# Tuning a minibinder against CheY

The target is the chemotaxis protein CheY from Bacteroidota.

Target sequence: MNKQTTKVLLVDDEPHILVALEYLVKQEGYQVFKASDGESALDLVQQQSPQIVVLDVMMPGIDGFEVARRIRNTPEHQDTRIIFLTAKGTQADRFQGYATGGEVYLTKPFDNKELINTINEVVEFG

Starting binder: GEFRISGFDEEETEKELREALENGGAEALEAAAEETVEAIGAKNPNVPVGAMVSRNSPDEYTVTFIFIPKDEDEEGAVFELPYVSDEERR

Structure prediction before any mutation:
């Protein structure tokens, strides 16, 4: 599988986290896109059709669960893999009405190796 | 030479992060990392800066700072900090 053609969208409203996530994911050879809010994230999903969306849950406005819901409700993007970044005390099972088995939940502060390994597995099996 | 970013002292920063973790756990560590990266960003407005705290293992945190100068490969600092087992819940 070719990492250079795999598109990973990073979504987080904290700019310093986006810079760090971009660095980590680019080091693995992926094509990276960034969004700082849910509306921009949805625009980029439509424009770029990323295979993987790394998605912070706690965002003002449209939060990460709502972004995921809209992606899942769009037939063209139902195969998009979503990796949620959650804060301590956020219950990952609260996305229960929308879980389809492809989502991964990482509690911040999460294991960077686990995030990278999850992305790599999608490329390898996908 | 090596790239250096204005306003960043690696040794002093590690000490501050360790103290934050020891005194207030992961939340304090995250706040300290953000404060550090914000200060560095203010001194280097044309350099994208990032910070991220991760938990490598049950007893260890990593704090990664990323500085991306426009005309260079990125540089940064990584601190691996032992988890402070302080149960303060009480």
């Amino acid at each position: 599988m070719n990492k250079q053609t795999t598109k990973v969208l990073l979504v987080d409203d904290e700019p310093h986290i986006l810079v760090a996530l971009e660095y980590l994911v680019k080091q693995e050879g992926y094509q990276v896109f960034k969004a700082s809010d849910g509306e921009s994230a949805l625009d980029l999903v439509q424009q770029q059709s990323p295979q993987i969306v790394v998605l912070d849950v706690m965002m003002p406005g449209i939060d990460g669960f709502e972004v995921a819901r809209r992606i899942r409700n769009t037939p063209e993007h139902q195969d998009t893999r979503i990796i949620f970044l959650t804060a301590k005390g956020t219950q990952a099972d609260r996305f229960q009405g929308y879980a389809t088995g492809g989502e991964v939940y990482l509690t911040k502060p999460f294991d960077n190796k686990e995030l990278i390994n999850t992305i790599n597995e999608v490329v390898e099996f996908g | 030479g090596e790239f250096r970013i204005s306003g960043f002292d690696e040794e002093e920063t590690e000490k501050e992060l360790r103290e934050a973790l020891e005194n207030g756990g992961a939340e304090a560590l995250e706040a300290a990392a953000e404060e550090t990266v914000e200060a560095i960003g203010a001194k280097n407005p044309n350099v994208p800066v990032g910070a991220m705290v991760s938990r490598n293992s049950p007893d260890e945190y990593t704090v990664t700072f990323i500085f991306i100068p426009k005309d260079e490969d990125e540089e940064g600092a990584v601190f691996e900090l032992p988890y402070v087992s302080d149960e303060e819940r009480r």

All structures here are models, and all effects on binding are predictions that no experiment has checked.

## The binder's second helix and first strand

Round 1 makes the binder mutations Glu30→Met and Phe79→Tyr, which the calculation favors. Glu30, on helix 2, only grazes the target's Lys108 and Pro109, while Met30 rests against both. Position 79 stays off the interface, so nonpolar contact from Met30 is the likelier cause. This design becomes the parent, the base for further mutations.

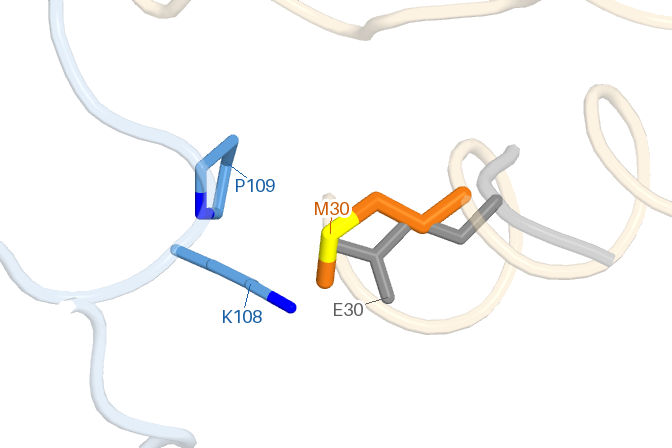
Glu30→Met beside Lys108 and Pro109, with the old side chain gray, the new one orange and target residues blue. Here and below, any dashes link polar atoms that lie close in one sampled model; the text counts only contacts that most of the models share.

Round 2, Ala51→Leu with Ile68→Leu, is expected to hurt. Position 51 keeps its backbone hydrogen bond to target His16, and Leu68 gains contact with target Val19 and Tyr23. However, binder Glu34 and Glu38 lose their interactions with His16, perhaps because Leu51 disturbs the fit there. The parent stays.

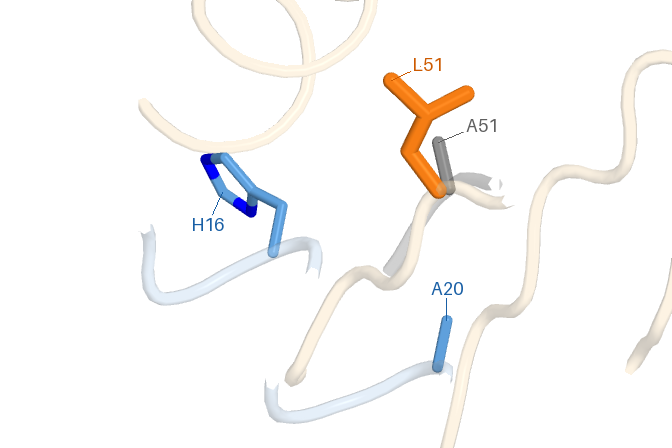
Ala51→Leu with target His16 and Ala20.

Round 3 brings Val37→Ala and Met52→Leu, and is expected to help. Ala37 still meets target His16. Leu52 keeps methionine's contact with target Ala20 but trades Leu21 and Phe110 for Asn112, and binder Ser54 gains a hydrogen bond to the Phe110 backbone. The more compact side chains may let strand 1 settle better. Both carry forward.

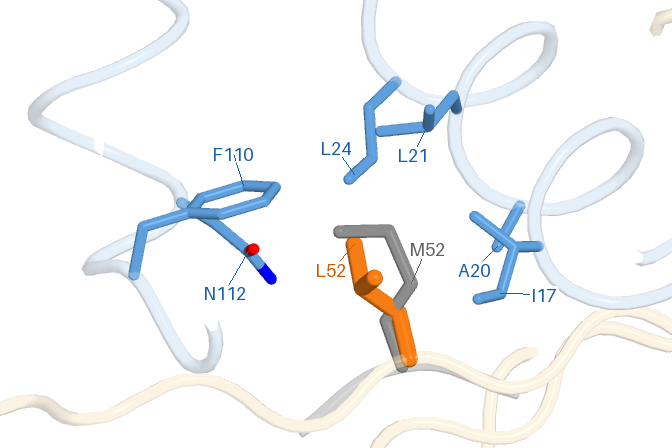
Met52→Leu among target Ile17, Ala20, Leu21, Leu24, Phe110 and Asn112.

The calculation disfavors round 4, Glu27→Arg with Leu52→Met. Met52 recovers target Leu21 and Phe110 and gives up Asn112, while Arg27 loses glutamate's faint contact with target Lys88. Together with round 3, this suggests leucine suits the hydrophobic patch better, although a positive charge near Lys88 could also cost something. Neither is kept.

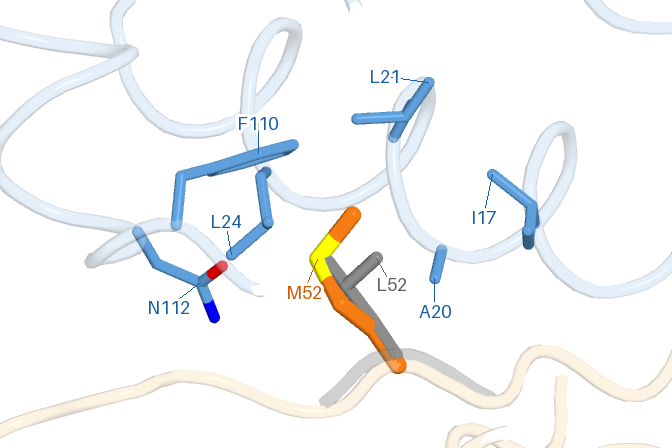
Leu52→Met among target Ile17, Ala20, Leu21, Leu24, Phe110 and Asn112.

## Along the target's Pro109 to Asn112 stretch

Round 5 pairs Ser54→Glu with Val78→Met and is expected to hurt, leaving the parent unchanged. Ser54 hydrogen-bonds to the backbone of target Phe110 and Asn112. Glu54 holds only Asn112 and puts a negative charge near target Asp111, and binder Arg55 loses its backbone bond to Phe110. Met78 also merely brushes target Tyr23, which valine sits against.

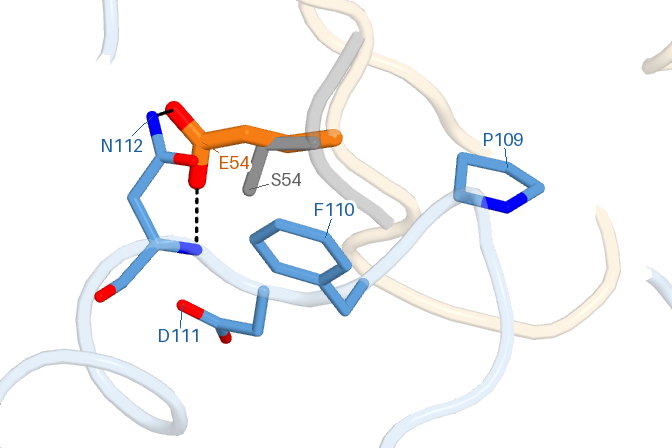
Ser54→Glu with target Pro109, Phe110, Asp111 and Asn112.

Ala26→Glu and Ala51→Ile, in round 6, are disfavored by the calculation and dropped. The new contacts look attractive: Glu26 forms a salt bridge with target Lys88, and Ile51 leans on target His16. But binder Ser54 loses its backbone bond and packing with target Asn112, bonding to that side chain instead, and Arg55 leaves target Pro109. The gains may come at the price of shifting the strand.

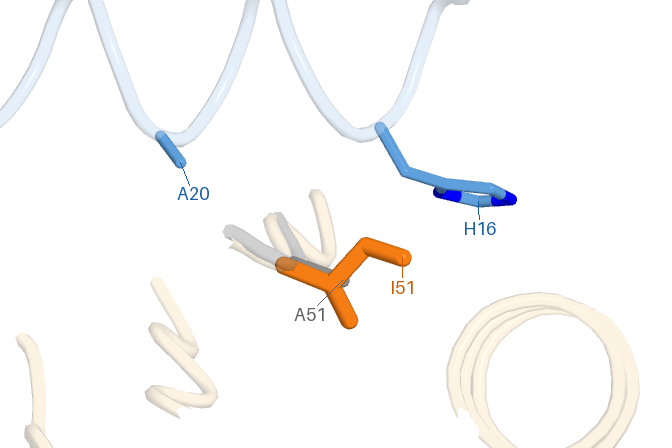
Ala51→Ile with target His16 and Ala20.

Round 7 tries Ser54→Ala and Val78→Ala, which are expected to hurt badly. Without a hydroxyl, Ala54 cannot make serine's hydrogen bonds to target Phe110 and Asn112. Ala78 still reaches target Tyr23, but offers less surface, so both mutations may contribute. The parent stands.

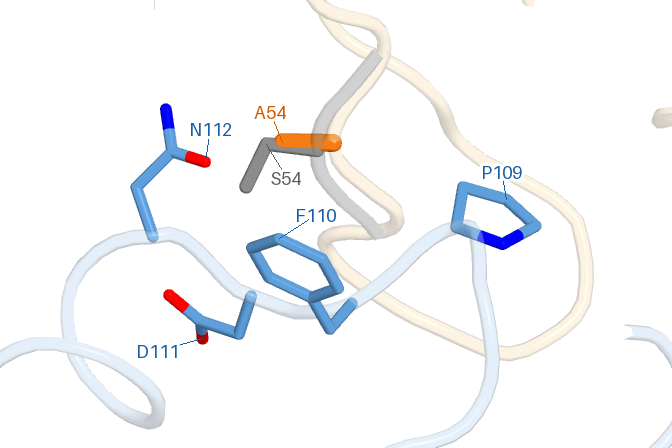
Ser54→Ala with target Pro109, Phe110, Asp111 and Asn112.

In round 8, Ser54→Gly and Glu74→Asp are disfavored by the calculation and discarded. Gly54 loses the same hydrogen bonds and only skims target Phe110. Neither acid at loop position 74 engages the target consistently, which points to the missing serine.

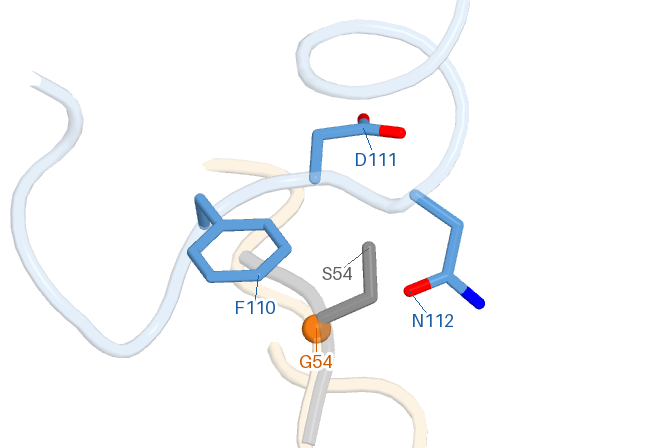
Ser54→Gly with target Phe110, Asp111 and Asn112.

Round 9, Ala37→Gln plus Val53→Arg, is strongly disfavored and also dropped. The model cannot place this binder reliably, so its contacts are unknown. In the parent, Ala37 lies against target His16 and Val53 against target Pro109, and long polar side chains plausibly fit these close contacts poorly.

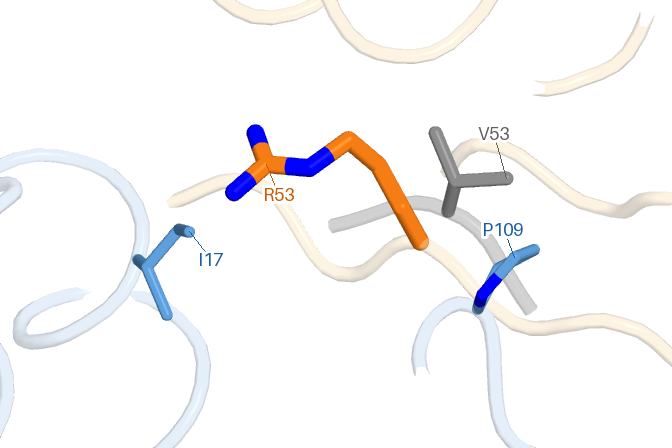
Val53→Arg superposed on the parent's pose, with target Ile17 and Pro109.

## Where the sheet meets the target's His16 helix

Round 10 introduces Glu38→Arg and Ile66→Val, and the calculation favors them. Arg38 is as marginal to target His16 as glutamate is, and Val66, on strand 2, retains target Ala20 and Tyr23. Binder Leu52 now reaches target Leu21, but it also does so in rounds 5 to 7, so the contacts leave the gain unexplained. This is the new parent.

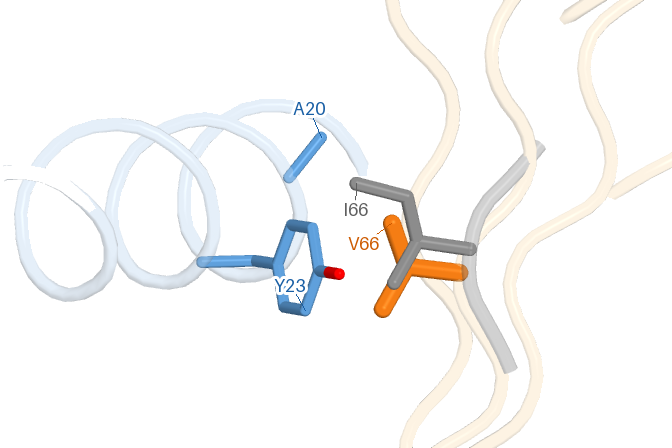
Ile66→Val with target Ala20 and Tyr23.

Ala51→Tyr with Ser54→Asn, round 11, is expected to hurt severely. Tyr51 keeps the backbone bond and adds contact with target His16 and Ile17, but binder Glu34 loses its hold on His16. Asn54 still hydrogen-bonds to target Asn112. The ring may be crowding the histidine's surroundings, and the parent is retained.

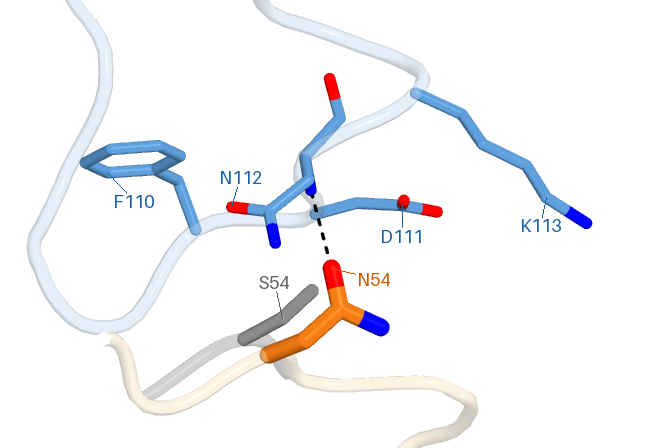
Ser54→Asn with target Phe110, Asp111, Asn112 and Lys113.

Round 12 combines Ala51→Tyr with Arg55→Lys, and the calculation strongly disfavors it. The same rearrangement appears around target His16. Lys55 keeps target Pro109 but loses the backbone bond to Phe110, and binder Met30 comes away from target Lys108. Neither mutation carries forward.

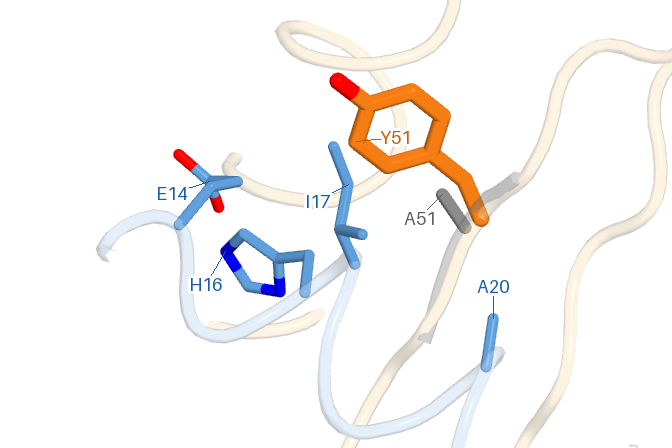
Ala51→Tyr with target Glu14, His16, Ile17 and Ala20.

Round 13 takes Ser54→Asn and Arg55→Lys together, and is expected to hurt, so the parent stays. Asn54 bonds to the side chain of target Asn112 rather than its backbone, Lys55 preserves arginine's contacts, and binder Leu52 loses target Leu21. The penalty is smaller than with either Tyr51 pairing, suggesting tyrosine is the most costly of the three mutations.

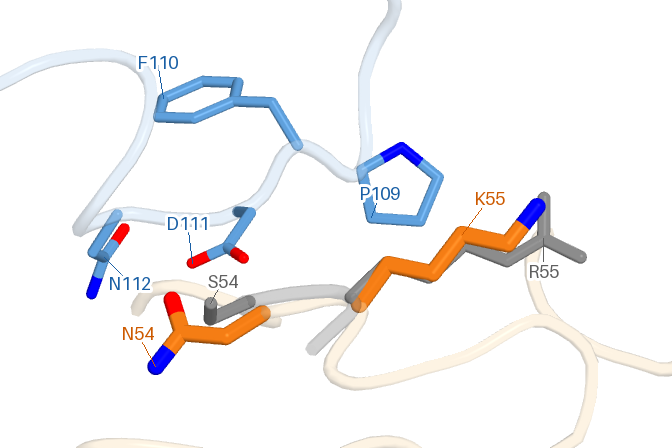
Ser54→Asn and Arg55→Lys with target Pro109, Phe110, Asp111 and Asn112.

For round 14, Ala51→Leu and Leu52→Ile are heavily disfavored and set aside. No dependable binding arrangement emerges. These positions supply the parent's backbone bond to target His16 and its contact with Leu21, which extra bulk at 51 or branching close to the backbone at 52 could upset.

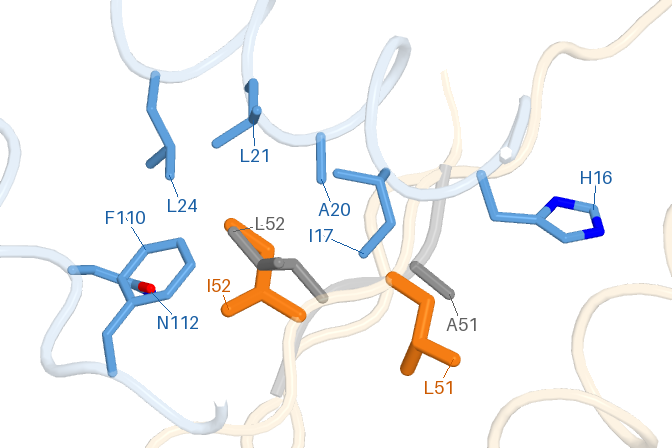
Ala51→Leu and Leu52→Ile with target His16, Ile17, Ala20, Leu21, Leu24, Phe110 and Asn112.

Round 15, Ala26→Lys with Ala51→Gly, is expected to hurt a great deal and is not kept. Lys26 still touches target Pro109 and Gly51 still bonds to target His16, yet binder Glu34 loses the histidine. Size alone cannot explain position 51, then: glycine may loosen the strand where larger residues crowd it. Lysine may also be unwelcome near target Lys88.

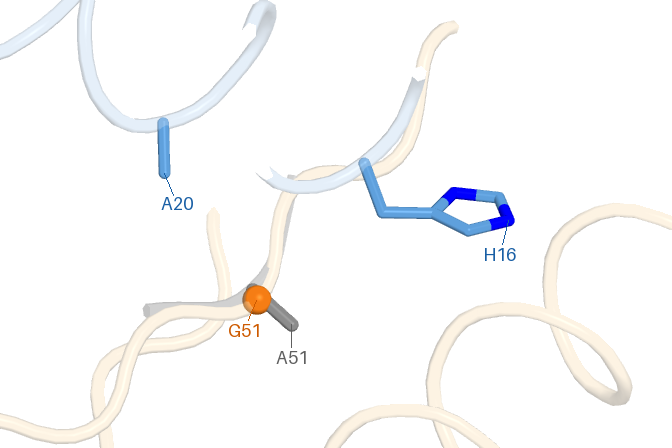
Ala51→Gly with target His16 and Ala20.

The calculation strongly disfavors Gly50→Ala and Tyr61→His in round 16, and the parent remains. The variant's placement is too uncertain to read. Gly50 lies close to target His16, Val19 and Ala20, where even a methyl group might not fit. Histidine also offers target Pro109 a smaller, more polar ring than Tyr61 does.

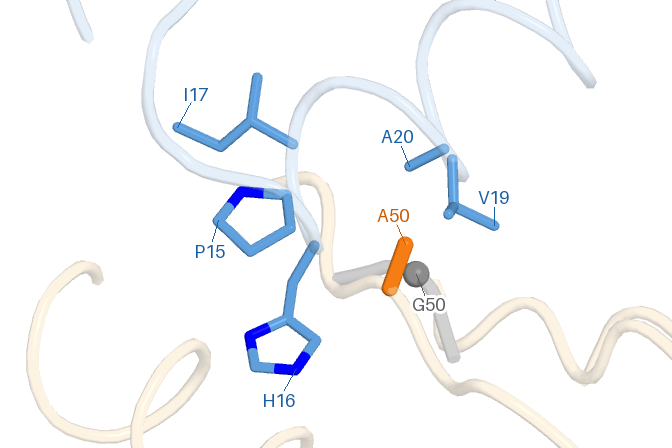
Gly50→Ala superposed on the parent's pose, with target Pro15, His16, Ile17, Val19 and Ala20.

Round 17 tests Leu52→Phe and Val66→Ala, which are expected to hurt greatly and are dropped. Again the model finds no trustworthy complex. Phenylalanine may overfill the space by target Leu21, while alanine may leave a gap beside target Ala20 and Tyr23.

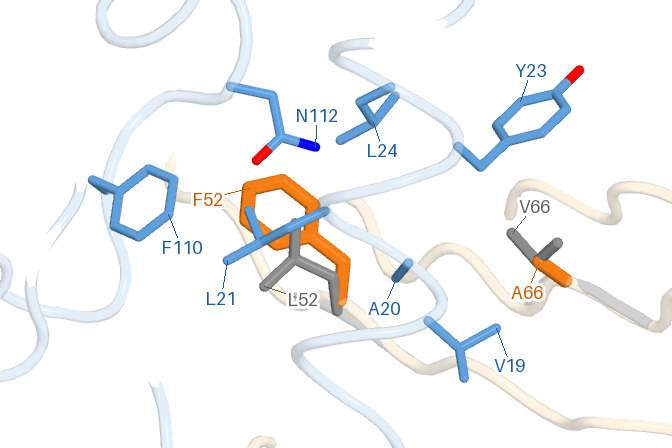
Leu52→Phe and Val66→Ala superposed on the parent's pose, with target Val19, Ala20, Leu21, Tyr23, Leu24, Phe110 and Asn112.

Gly50→Tyr and Val78→Ile make up round 18, which is strongly disfavored and leaves the parent in place. The docking is unreliable here too. Isoleucine is a modest change next to target Tyr23, so the likelier culprit is a large ring at position 50, consistent with round 16.

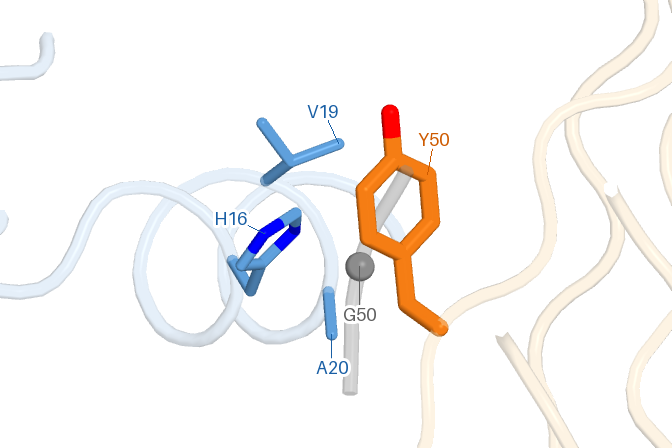
Gly50→Tyr with target His16, Val19 and Ala20.

Round 19, Gly41→Ser with Pro48→Tyr, is expected to help. Ser41 lightly touches target His16, which glycine does not, and Tyr48 takes over proline's contact with target Val19, perhaps covering it better. The backbone of binder Val49 gains a hydrogen bond to His16 as Glu34 loses its own. That swap also occurs in disfavored variants, so it cannot explain the gain alone. Both mutations are kept.

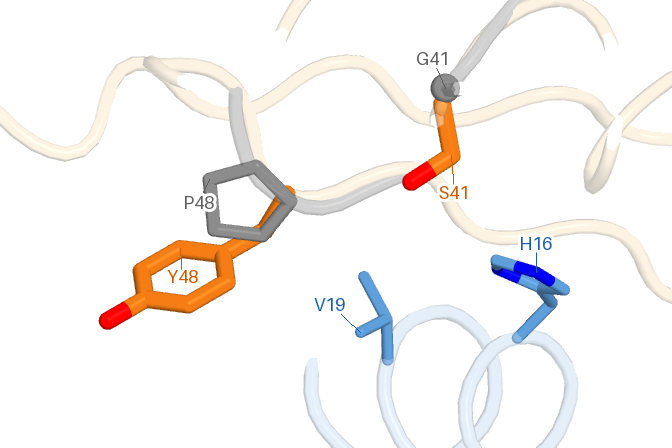
Pro48→Tyr and Gly41→Ser with target His16 and Val19.

## What CheY wants from a binder

The round 19 design is the best overall, and the calculation strongly favors it over the start, with a confidently modeled interface. It carries Glu30→Met, Val37→Ala, Glu38→Arg, Gly41→Ser, Pro48→Tyr, Met52→Leu, Ile66→Val and Phe79→Tyr.

Final binder: GEFRISGFDEEETEKELREALENGGAEALMAAAEETARAISAKNPNVYVGALVSRNSPDEYTVTFVFIPKDEDEEGAVYELPYVSDEERR

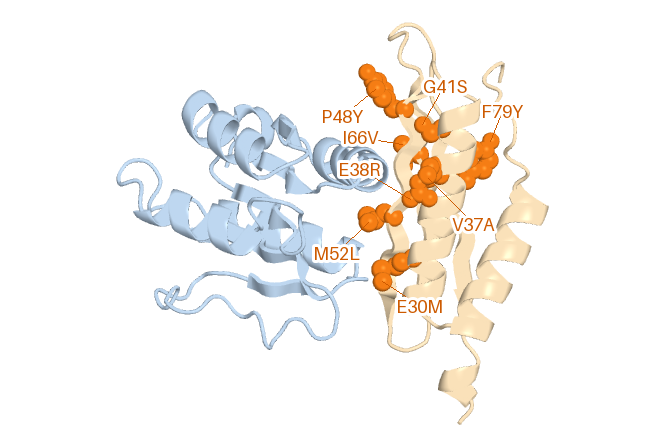
The final complex, with the target pale blue, the binder pale orange and side chains that differ from the start as orange spheres.

Because the mutations come in pairs, preferences at single positions are inferences. The predictions favor a binder strand anchored at both ends, by the backbones of Val49 and Ala51 at target His16, and by Ser54 and the Arg55 backbone at target Phe110 and Asn112. That strand does best with glycine at 50, alanine at 51, leucine at 52 and a small hydroxyl side chain at 54.

Around it, the predictions favor closely fitted, largely nonpolar contacts. Binder Ala26, Met30, Val53 and Tyr61 surround target Pro109, Ala37 meets target His16, Tyr48 covers target Val19, and valines at 66 and 78 meet target Tyr23.

The models argue against adding a side chain at binder position 50, resizing 51, putting an aromatic ring at 52, or placing an acid near target Asp111. They also give little reason to chase an extra contact, even a salt bridge, if it disturbs the strand's existing fit.